The target is the divalent-cation tolerance protein CutA from bacteria, a small protein linked to tolerance of metals such as copper. The chain modelled here may be a single domain of it.

Target sequence: MRDAFWVYVTAENEAEAKLIAKTVVEERLAACANLLGGIQSIYWWEGKVCEGEEVALVLKTSNARKTELIDRIKQLHSYDCPCIVCLPIADGNPGFLSWIAAETS

The site lies mainly on two helices. One offers Leu19, Lys22, Thr23, Glu26 and Glu27, and the other Arg65, Glu68, Arg72, Gln75 and Leu76. Ala102, in a further helical stretch, and the loop residues Arg28, Leu29 and Ser105 complete it. It is a strongly charged surface with a few greasy leucines.

The binder is a nanobody, a single antibody domain that makes contact through three variable loops (CDR1 to CDR3) and parts of its framework. Residues are numbered sequentially along each chain, not by an antibody scheme.

Starting nanobody: QVQLQESGGGLVQAGGSLRLSCAGSGRMDSILSMAWFRQAPGKEREFVSSIILRDGYTVYRDSVKGRFTIARDNAANAVYLQMNSLKPEDTAVYYCAALDAETAENYWGQGTQVTVSS

In the starting model, CDR2 lay along target residues Arg72 and Gln75, while CDR3 met Leu19, Lys22, Thr23 and Glu26. Framework residue Asp62 formed a salt bridge with target Arg65. Structures and outcomes alike are computed; they express how good an interface is predicted to be, and no experiment stands behind them. Each trial was compared with the best design at that point, called the parent.

### Trial 1: Ala104 to Ile, Glu105 to Val

Both mutations were in CDR3. In the parent, Ala104 packed against target Leu19 and its backbone hydrogen-bonded to target Lys22, while Glu105 formed a salt bridge with the same lysine. The predicted effect of the pair on affinity was detrimental, so the parent stayed. The variant gave no reliable pose from which to read new contacts. Valine carries no charge, so losing the salt bridge probably contributed, though the two mutations cannot be separated.

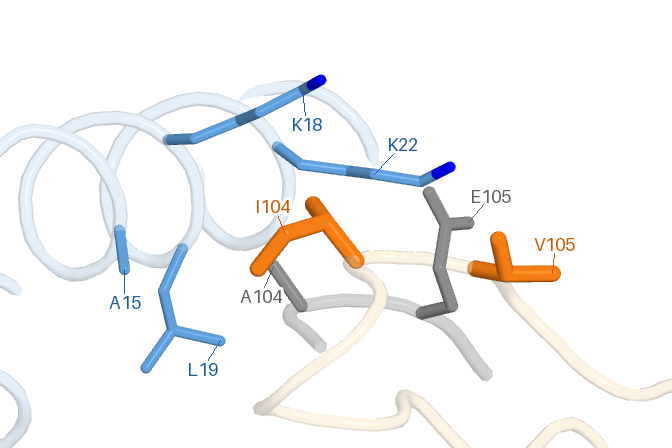
Ala104 to Ile and Glu105 to Val, with the old side chains in gray, the new ones in orange and target residues Ala15, Lys18, Leu19 and Lys22 in blue. Throughout, dashed lines are the polar contacts of just the one model drawn; the text follows the consensus of the predictions, so the two can differ.

### Trial 2: Ser50 to His, Arg54 to Lys

This trial examined two CDR2 mutations. Ser50 had hydrogen-bonded to target Glu27, and Arg54 had only grazed target Gln75. Binding was predicted to be diminished by the pair, and the parent was kept. No dependable pose emerged. Histidine is much bulkier than serine and may have crowded the spot near Glu27, but the lysine change was made alongside it, so the blame remains unassigned.

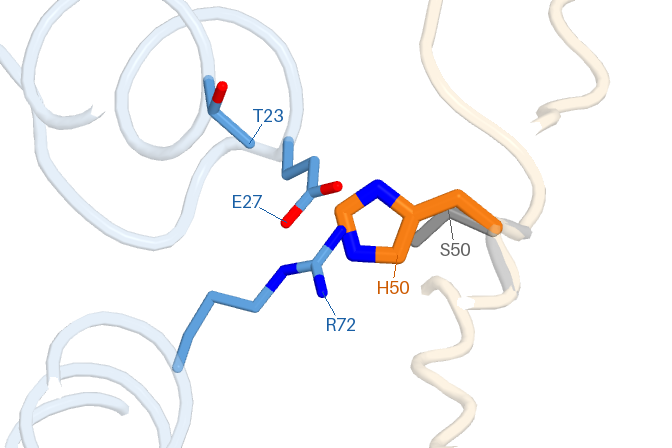
Ser50 to His, laid onto the parent's pose, with target residues Thr23, Glu27 and Arg72.

### Trial 3: Leu99 to Val, Glu105 to Val

Leu99, in CDR3, had packed against target Leu19 and Thr23; Glu105 had its salt bridge with target Lys22. What happened to predicted binding with these two mutations was that it went down, and the parent was unchanged. The new contacts could not be read with confidence. The pair gave up a negative charge facing a lysine and also trimmed a greasy side chain. The lost charge is a plausible cause, but this trial does not isolate it.

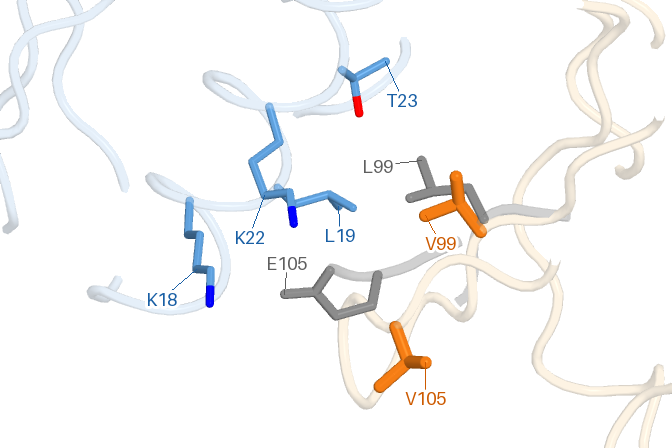
Leu99 to Val and Glu105 to Val, laid onto the parent's pose, with target residues Lys18, Leu19, Lys22 and Thr23.

### Trial 4: Leu32 to Arg, Tyr57 to Trp

Leu32, in CDR1, had made slight contact with target Leu19 and Leu76. Tyr57, in CDR2, had packed against target Asp71, Arg72 and Gln75. The expected effect on affinity was detrimental, and the parent carried on. No pose was firm enough to interpret. Arginine would set a charge near two leucines, which is a likely penalty, but the larger ring at 57 could equally have been at fault.

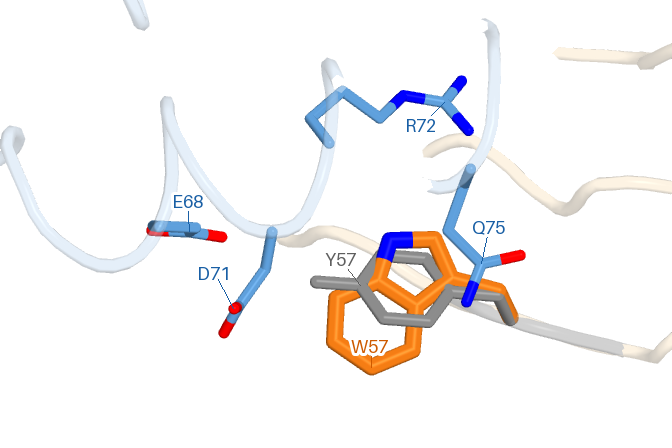
Tyr57 to Trp, laid onto the parent's pose, with target residues Glu68, Asp71, Arg72 and Gln75.

### Trial 5: Leu32 to Ile, Asn106 to Tyr

Here a conservative change in CDR1 was examined together with a larger one in CDR3. Leu32 had touched target Leu19 and Leu76 lightly, and Asn106 had hydrogen-bonded to target Glu26. Modelled binding was diminished by the combination, leaving the parent in place. The variant's placement was uncertain, and the parent's contacts do not show which mutation mattered or why.

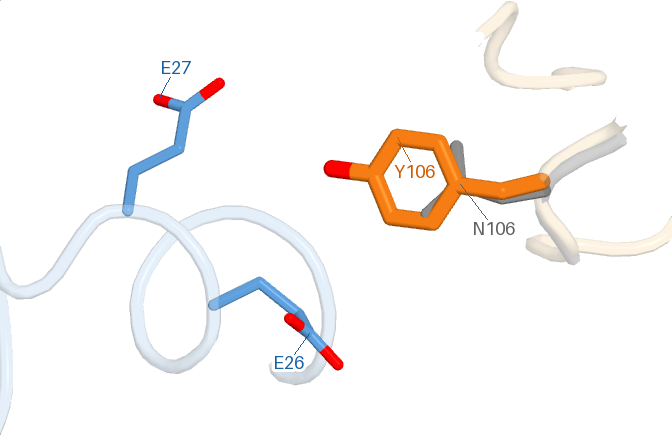
Asn106 to Tyr, with target residues Glu26 and Glu27.

### Trial 6: Leu32 to Phe

This single mutation replaced the CDR1 leucine that lightly touched target Leu19 and Leu76. With phenylalanine there, predicted binding went down, and the parent was retained. The model offered no trustworthy new contacts. Phenylalanine is also greasy, so polarity is not the issue; its extra bulk may be, although such a slight original contact makes that tentative.

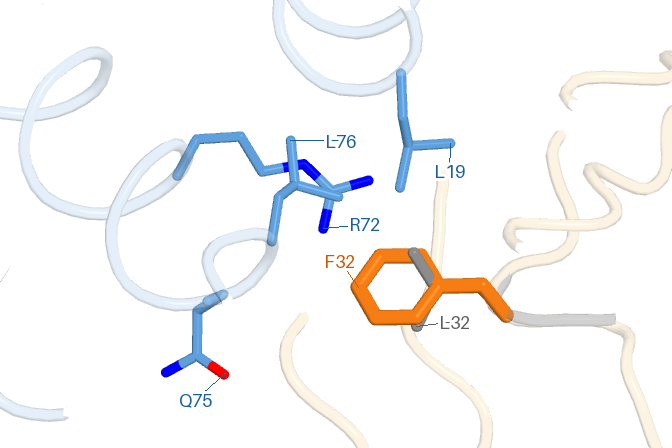
Leu32 to Phe, laid onto the parent's pose, with target residues Leu19, Arg72, Gln75 and Leu76.

### Trial 7: Asp55 to Thr

Asp55, in CDR2, sat at the edge of the interface, just reaching target Gln75. The predicted effect of threonine on affinity was detrimental, so aspartate stayed in the parent. The new pose was too uncertain to describe. Threonine removes a negative charge, but so marginal a contact does not explain the loss.

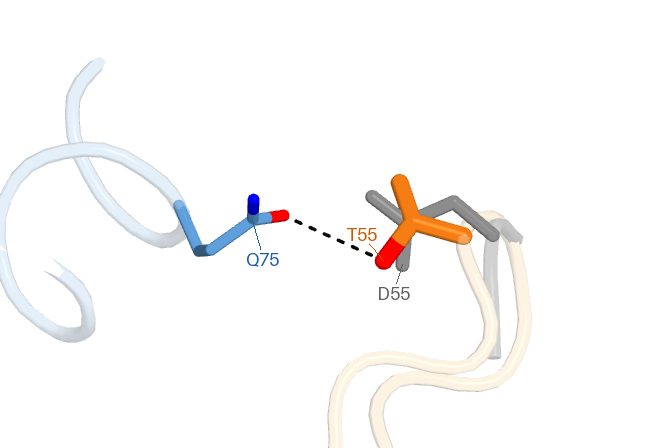
Asp55 to Thr, with target residue Gln75.

### Trial 8: Asp55 to Ser

The same position was examined with serine, which is smaller than threonine but also polar and uncharged. The aspartate being replaced was still the one that brushed target Gln75. Binding was predicted to be diminished by the mutation, and the parent held. Again, no pose could be relied on. Serine and threonine both lack aspartate's charge, so that charge may be useful here, though the parent's contacts do not show how.

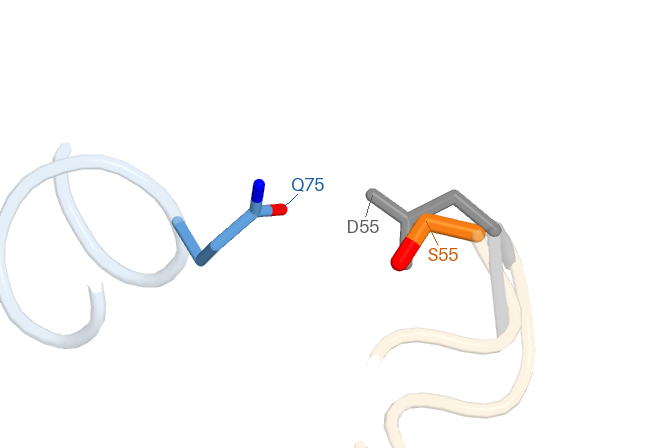
Asp55 to Ser, laid onto the parent's pose, with target residue Gln75.

### Trial 9: Ala104 to Gly

In the parent, Ala104 packed against target Leu19, and its backbone hydrogen-bonded to target Lys22. What happened to expected binding with glycine was that it went down, and alanine was kept. No confident arrangement was found. Glycine has no side chain to offer Leu19, so the loss of that small greasy contact is a reasonable explanation.

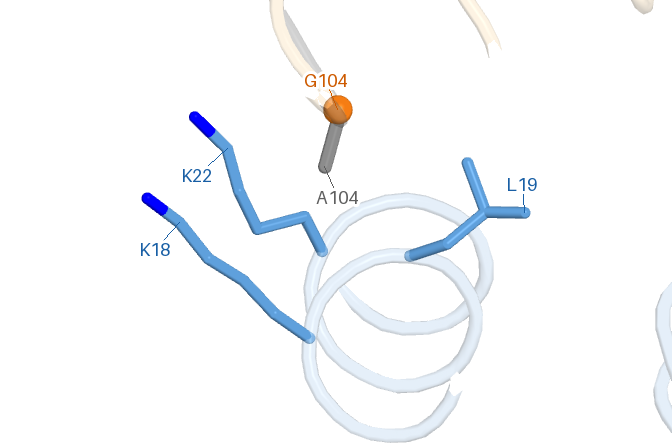
Ala104 to Gly, laid onto the parent's pose, with target residues Lys18, Leu19 and Lys22.

### Trial 10: Ile52 to Leu, Ala104 to Gly

Glycine at 104 was now paired with a mutation in CDR2, where Ile52 had packed against target Arg72 and Gln75. Ala104 had its contacts with target Leu19 and Lys22, as before. The computed effect on affinity was detrimental, and the parent did not change. No pose was clear enough to list contacts. Glycine had already been unfavorable alone, and leucine, a similarly sized greasy residue, did not rescue it. Leucine's own effect stays unknown.

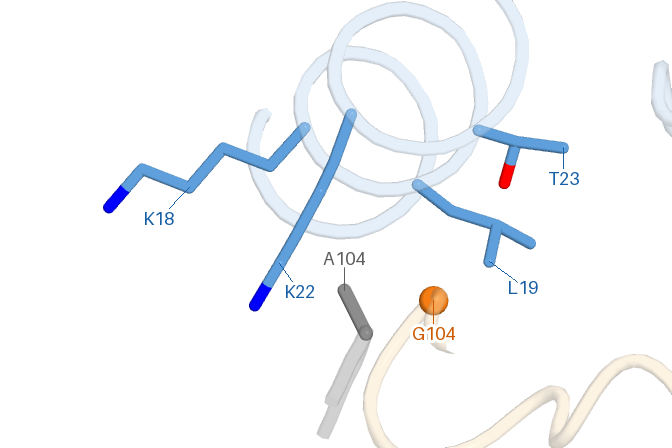
Ala104 to Gly, with target residues Lys18, Leu19, Lys22 and Thr23.

### Trial 11: Val59 to Tyr

This trial examined Val59, a CDR2 residue that had packed against target Leu29. Tyrosine was predicted to diminish binding, so valine remained in the parent. The variant could not be placed with confidence. Tyrosine is far larger than valine and carries a polar hydroxyl, so a small greasy contact with Leu29 was probably crowded out.

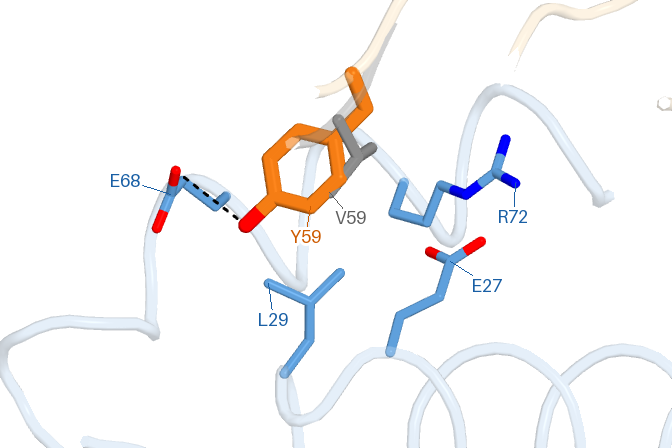
Val59 to Tyr, with target residues Glu27, Leu29, Glu68 and Arg72.

### Trial 12: Asn106 to His

Asn106, in CDR3, had hydrogen-bonded to target Glu26. With histidine in its place, predicted binding went down, and the parent stood. The pose was unreliable. Histidine can also form hydrogen bonds, so the parent's contacts alone do not explain the result.

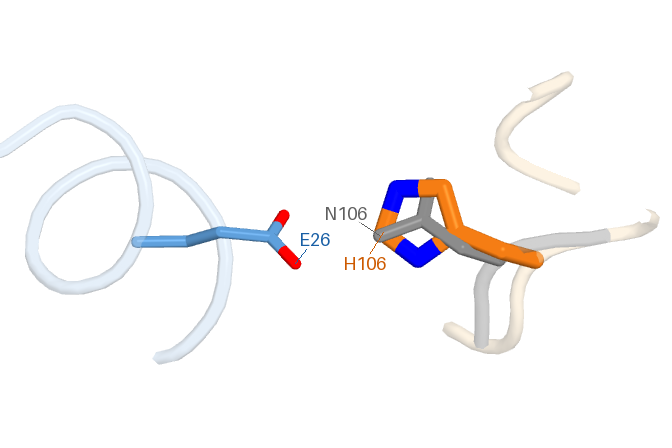
Asn106 to His, with target residue Glu26.

### Trial 13: Tyr57 to Gly

Tyr57 had packed its ring against target Asp71, Arg72 and Gln75, and glycine removed that side chain altogether. The predicted effect on affinity was strongly beneficial, and Gly57 was carried forward in a new parent. The glycine's backbone now hydrogen-bonded to target Arg72. Elsewhere on the binder, Leu32 packed against target Leu19, Ile52 reached target Leu76, and Arg54's side chain hydrogen-bonded to the backbone of target Gln75. Removing the bulky ring probably made room for these neighbors to engage.

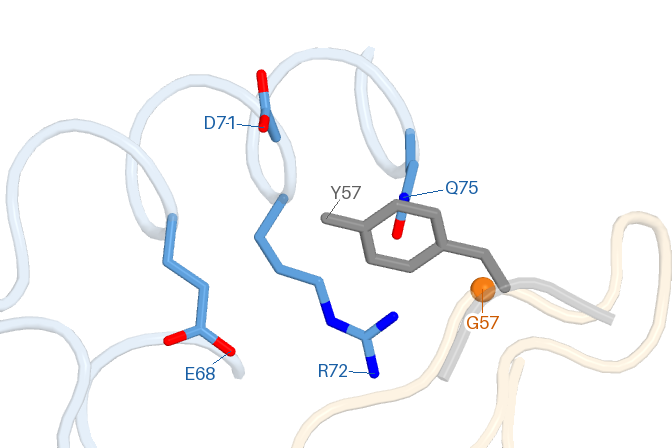
Tyr57 to Gly, with target residues Glu68, Asp71, Arg72 and Gln75.

### Trial 14: Ser50 to Gln

This mutation was examined in the Gly57 parent, where Ser50 packed against target Glu27 and hydrogen-bonded to both Glu27 and Arg72. Modelled binding was greatly diminished by it, and serine was kept. No credible pose was returned. Glutamine is polar too, so its greater length is the likelier problem.

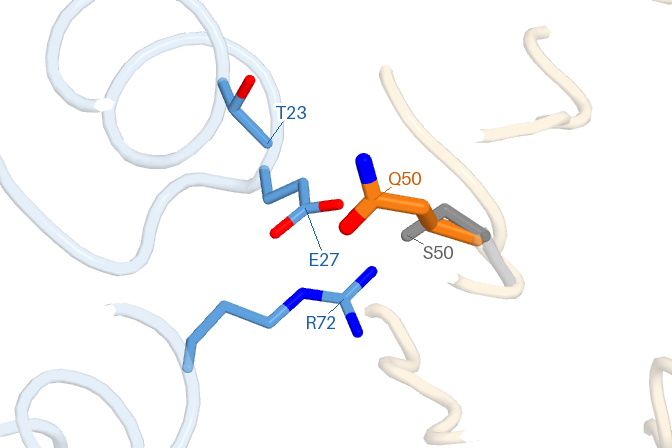
Ser50 to Gln, laid onto the parent's pose, with target residues Thr23, Glu27 and Arg72.

### Trial 15: Val59 to Leu, Ala104 to Leu

In this parent, Val59 packed against target Glu27, Leu29 and Arg72. Ala104 packed against target Lys18 and Leu19, with its backbone hydrogen-bonded to target Lys22. With both leucines, predicted binding went down sharply, and the parent stayed. The variant's contacts were not resolved. Both mutations kept the greasy character and added bulk, so crowding is a fair inference, but at which position is unknown.

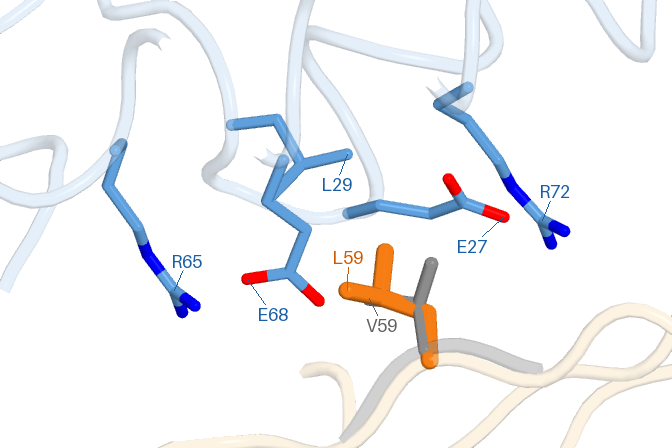
Val59 to Leu, laid onto the parent's pose, with target residues Glu27, Leu29, Arg65, Glu68 and Arg72.

### Trial 16: Ile52 to Asp

Ile52 packed against target Arg72, Gln75 and Leu76. The expected effect of aspartate on affinity was severely detrimental, and isoleucine remained. No usable pose came back. An opposite charge near Arg72 might look attractive, but aspartate is small and charged, and it probably could not replace the greasy packing.

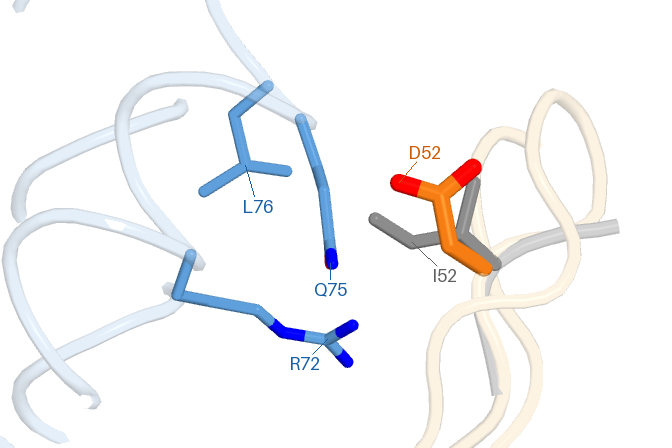
Ile52 to Asp, laid onto the parent's pose, with target residues Arg72, Gln75 and Leu76.

### Trial 17: Ile52 to Trp, Asn106 to Tyr

Two aromatic residues were examined together. Ile52 had packed against target Arg72, Gln75 and Leu76, and Asn106 had hydrogen-bonded to target Glu26. Binding was predicted to be enhanced by the pair, and both mutations were carried forward. Trp52 kept all three packing contacts and added a hydrogen bond to Gln75, while Tyr106 packed against Glu26 in place of the old hydrogen bond.

Elsewhere, binder Phe47 gained packing on target Arg28, and Asp55 gained a hydrogen bond to Gln75. There were costs: Arg61 came close to the like-charged Arg28, Leu32 lost its packing on Leu76, and Ser50 and the backbone of Gly57 lost their hydrogen bonds to Arg72. The broader aromatic surface probably outweighed these, but the credit cannot be divided between the two mutations.

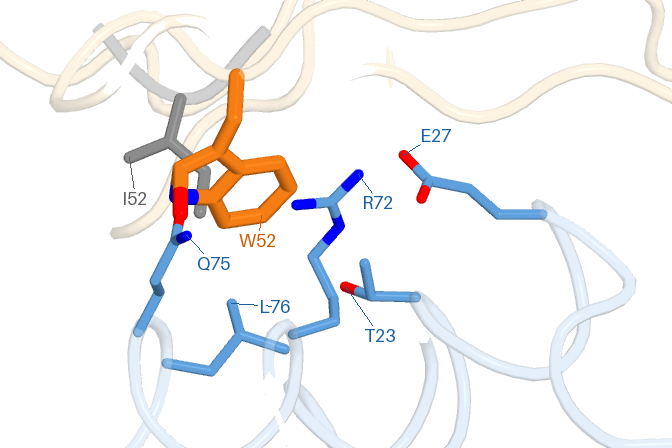
Ile52 to Trp, with target residues Thr23, Glu27, Arg72, Gln75 and Leu76.

### The final design

The best design overall combined Gly57, Trp52 and Tyr106. It was predicted to be far better than the start, with moderate confidence in its modelled interface.

Final nanobody: QVQLQESGGGLVQAGGSLRLSCAGSGRMDSILSMAWFRQAPGKEREFVSSIWLRDGGTVYRDSVKGRFTIARDNAANAVYLQMNSLKPEDTAVYYCAALDAETAEYYWGQGTQVTVSS

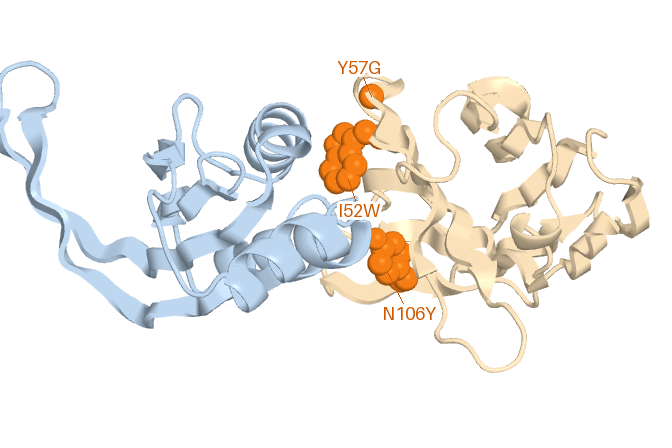
The whole final complex, with the target in pale blue, the binder in pale orange and the side chains that differ from the start as orange spheres.

### What this target wants from a binder

The predictions favor a CDR2 that is slim at 57 and broad at 52. Glycine at 57 gave the clearest gain from a single mutation. At 52, a large, greasy side chain suits the patch formed by target Arg72, Gln75 and Leu76; tryptophan succeeded there alongside Tyr106, while aspartate failed badly. Position 50, facing Glu27, favors small, polar serine over longer glutamine. Val59 is best left compact beside Leu29, since tyrosine failed alone and leucine failed in a pair. Asp55 is worth keeping, as both uncharged replacements lost.

In CDR3, alanine at 104 is favored over glycine, and larger residues there failed only in pairs, so their own effect is less certain. Glu105 offers a charge matched to Lys22; valine lost both times, though never tested alone. Position 106, near Glu26, is context-dependent: tyrosine failed with Ile32 in the first parent but succeeded with Trp52 in the later one, and histidine failed alone. In CDR1, leucine at 32 is favored over phenylalanine. Above all, the predictions advise against adding bulk at 50 or 59, or placing a charge where position 52 needs greasy contact.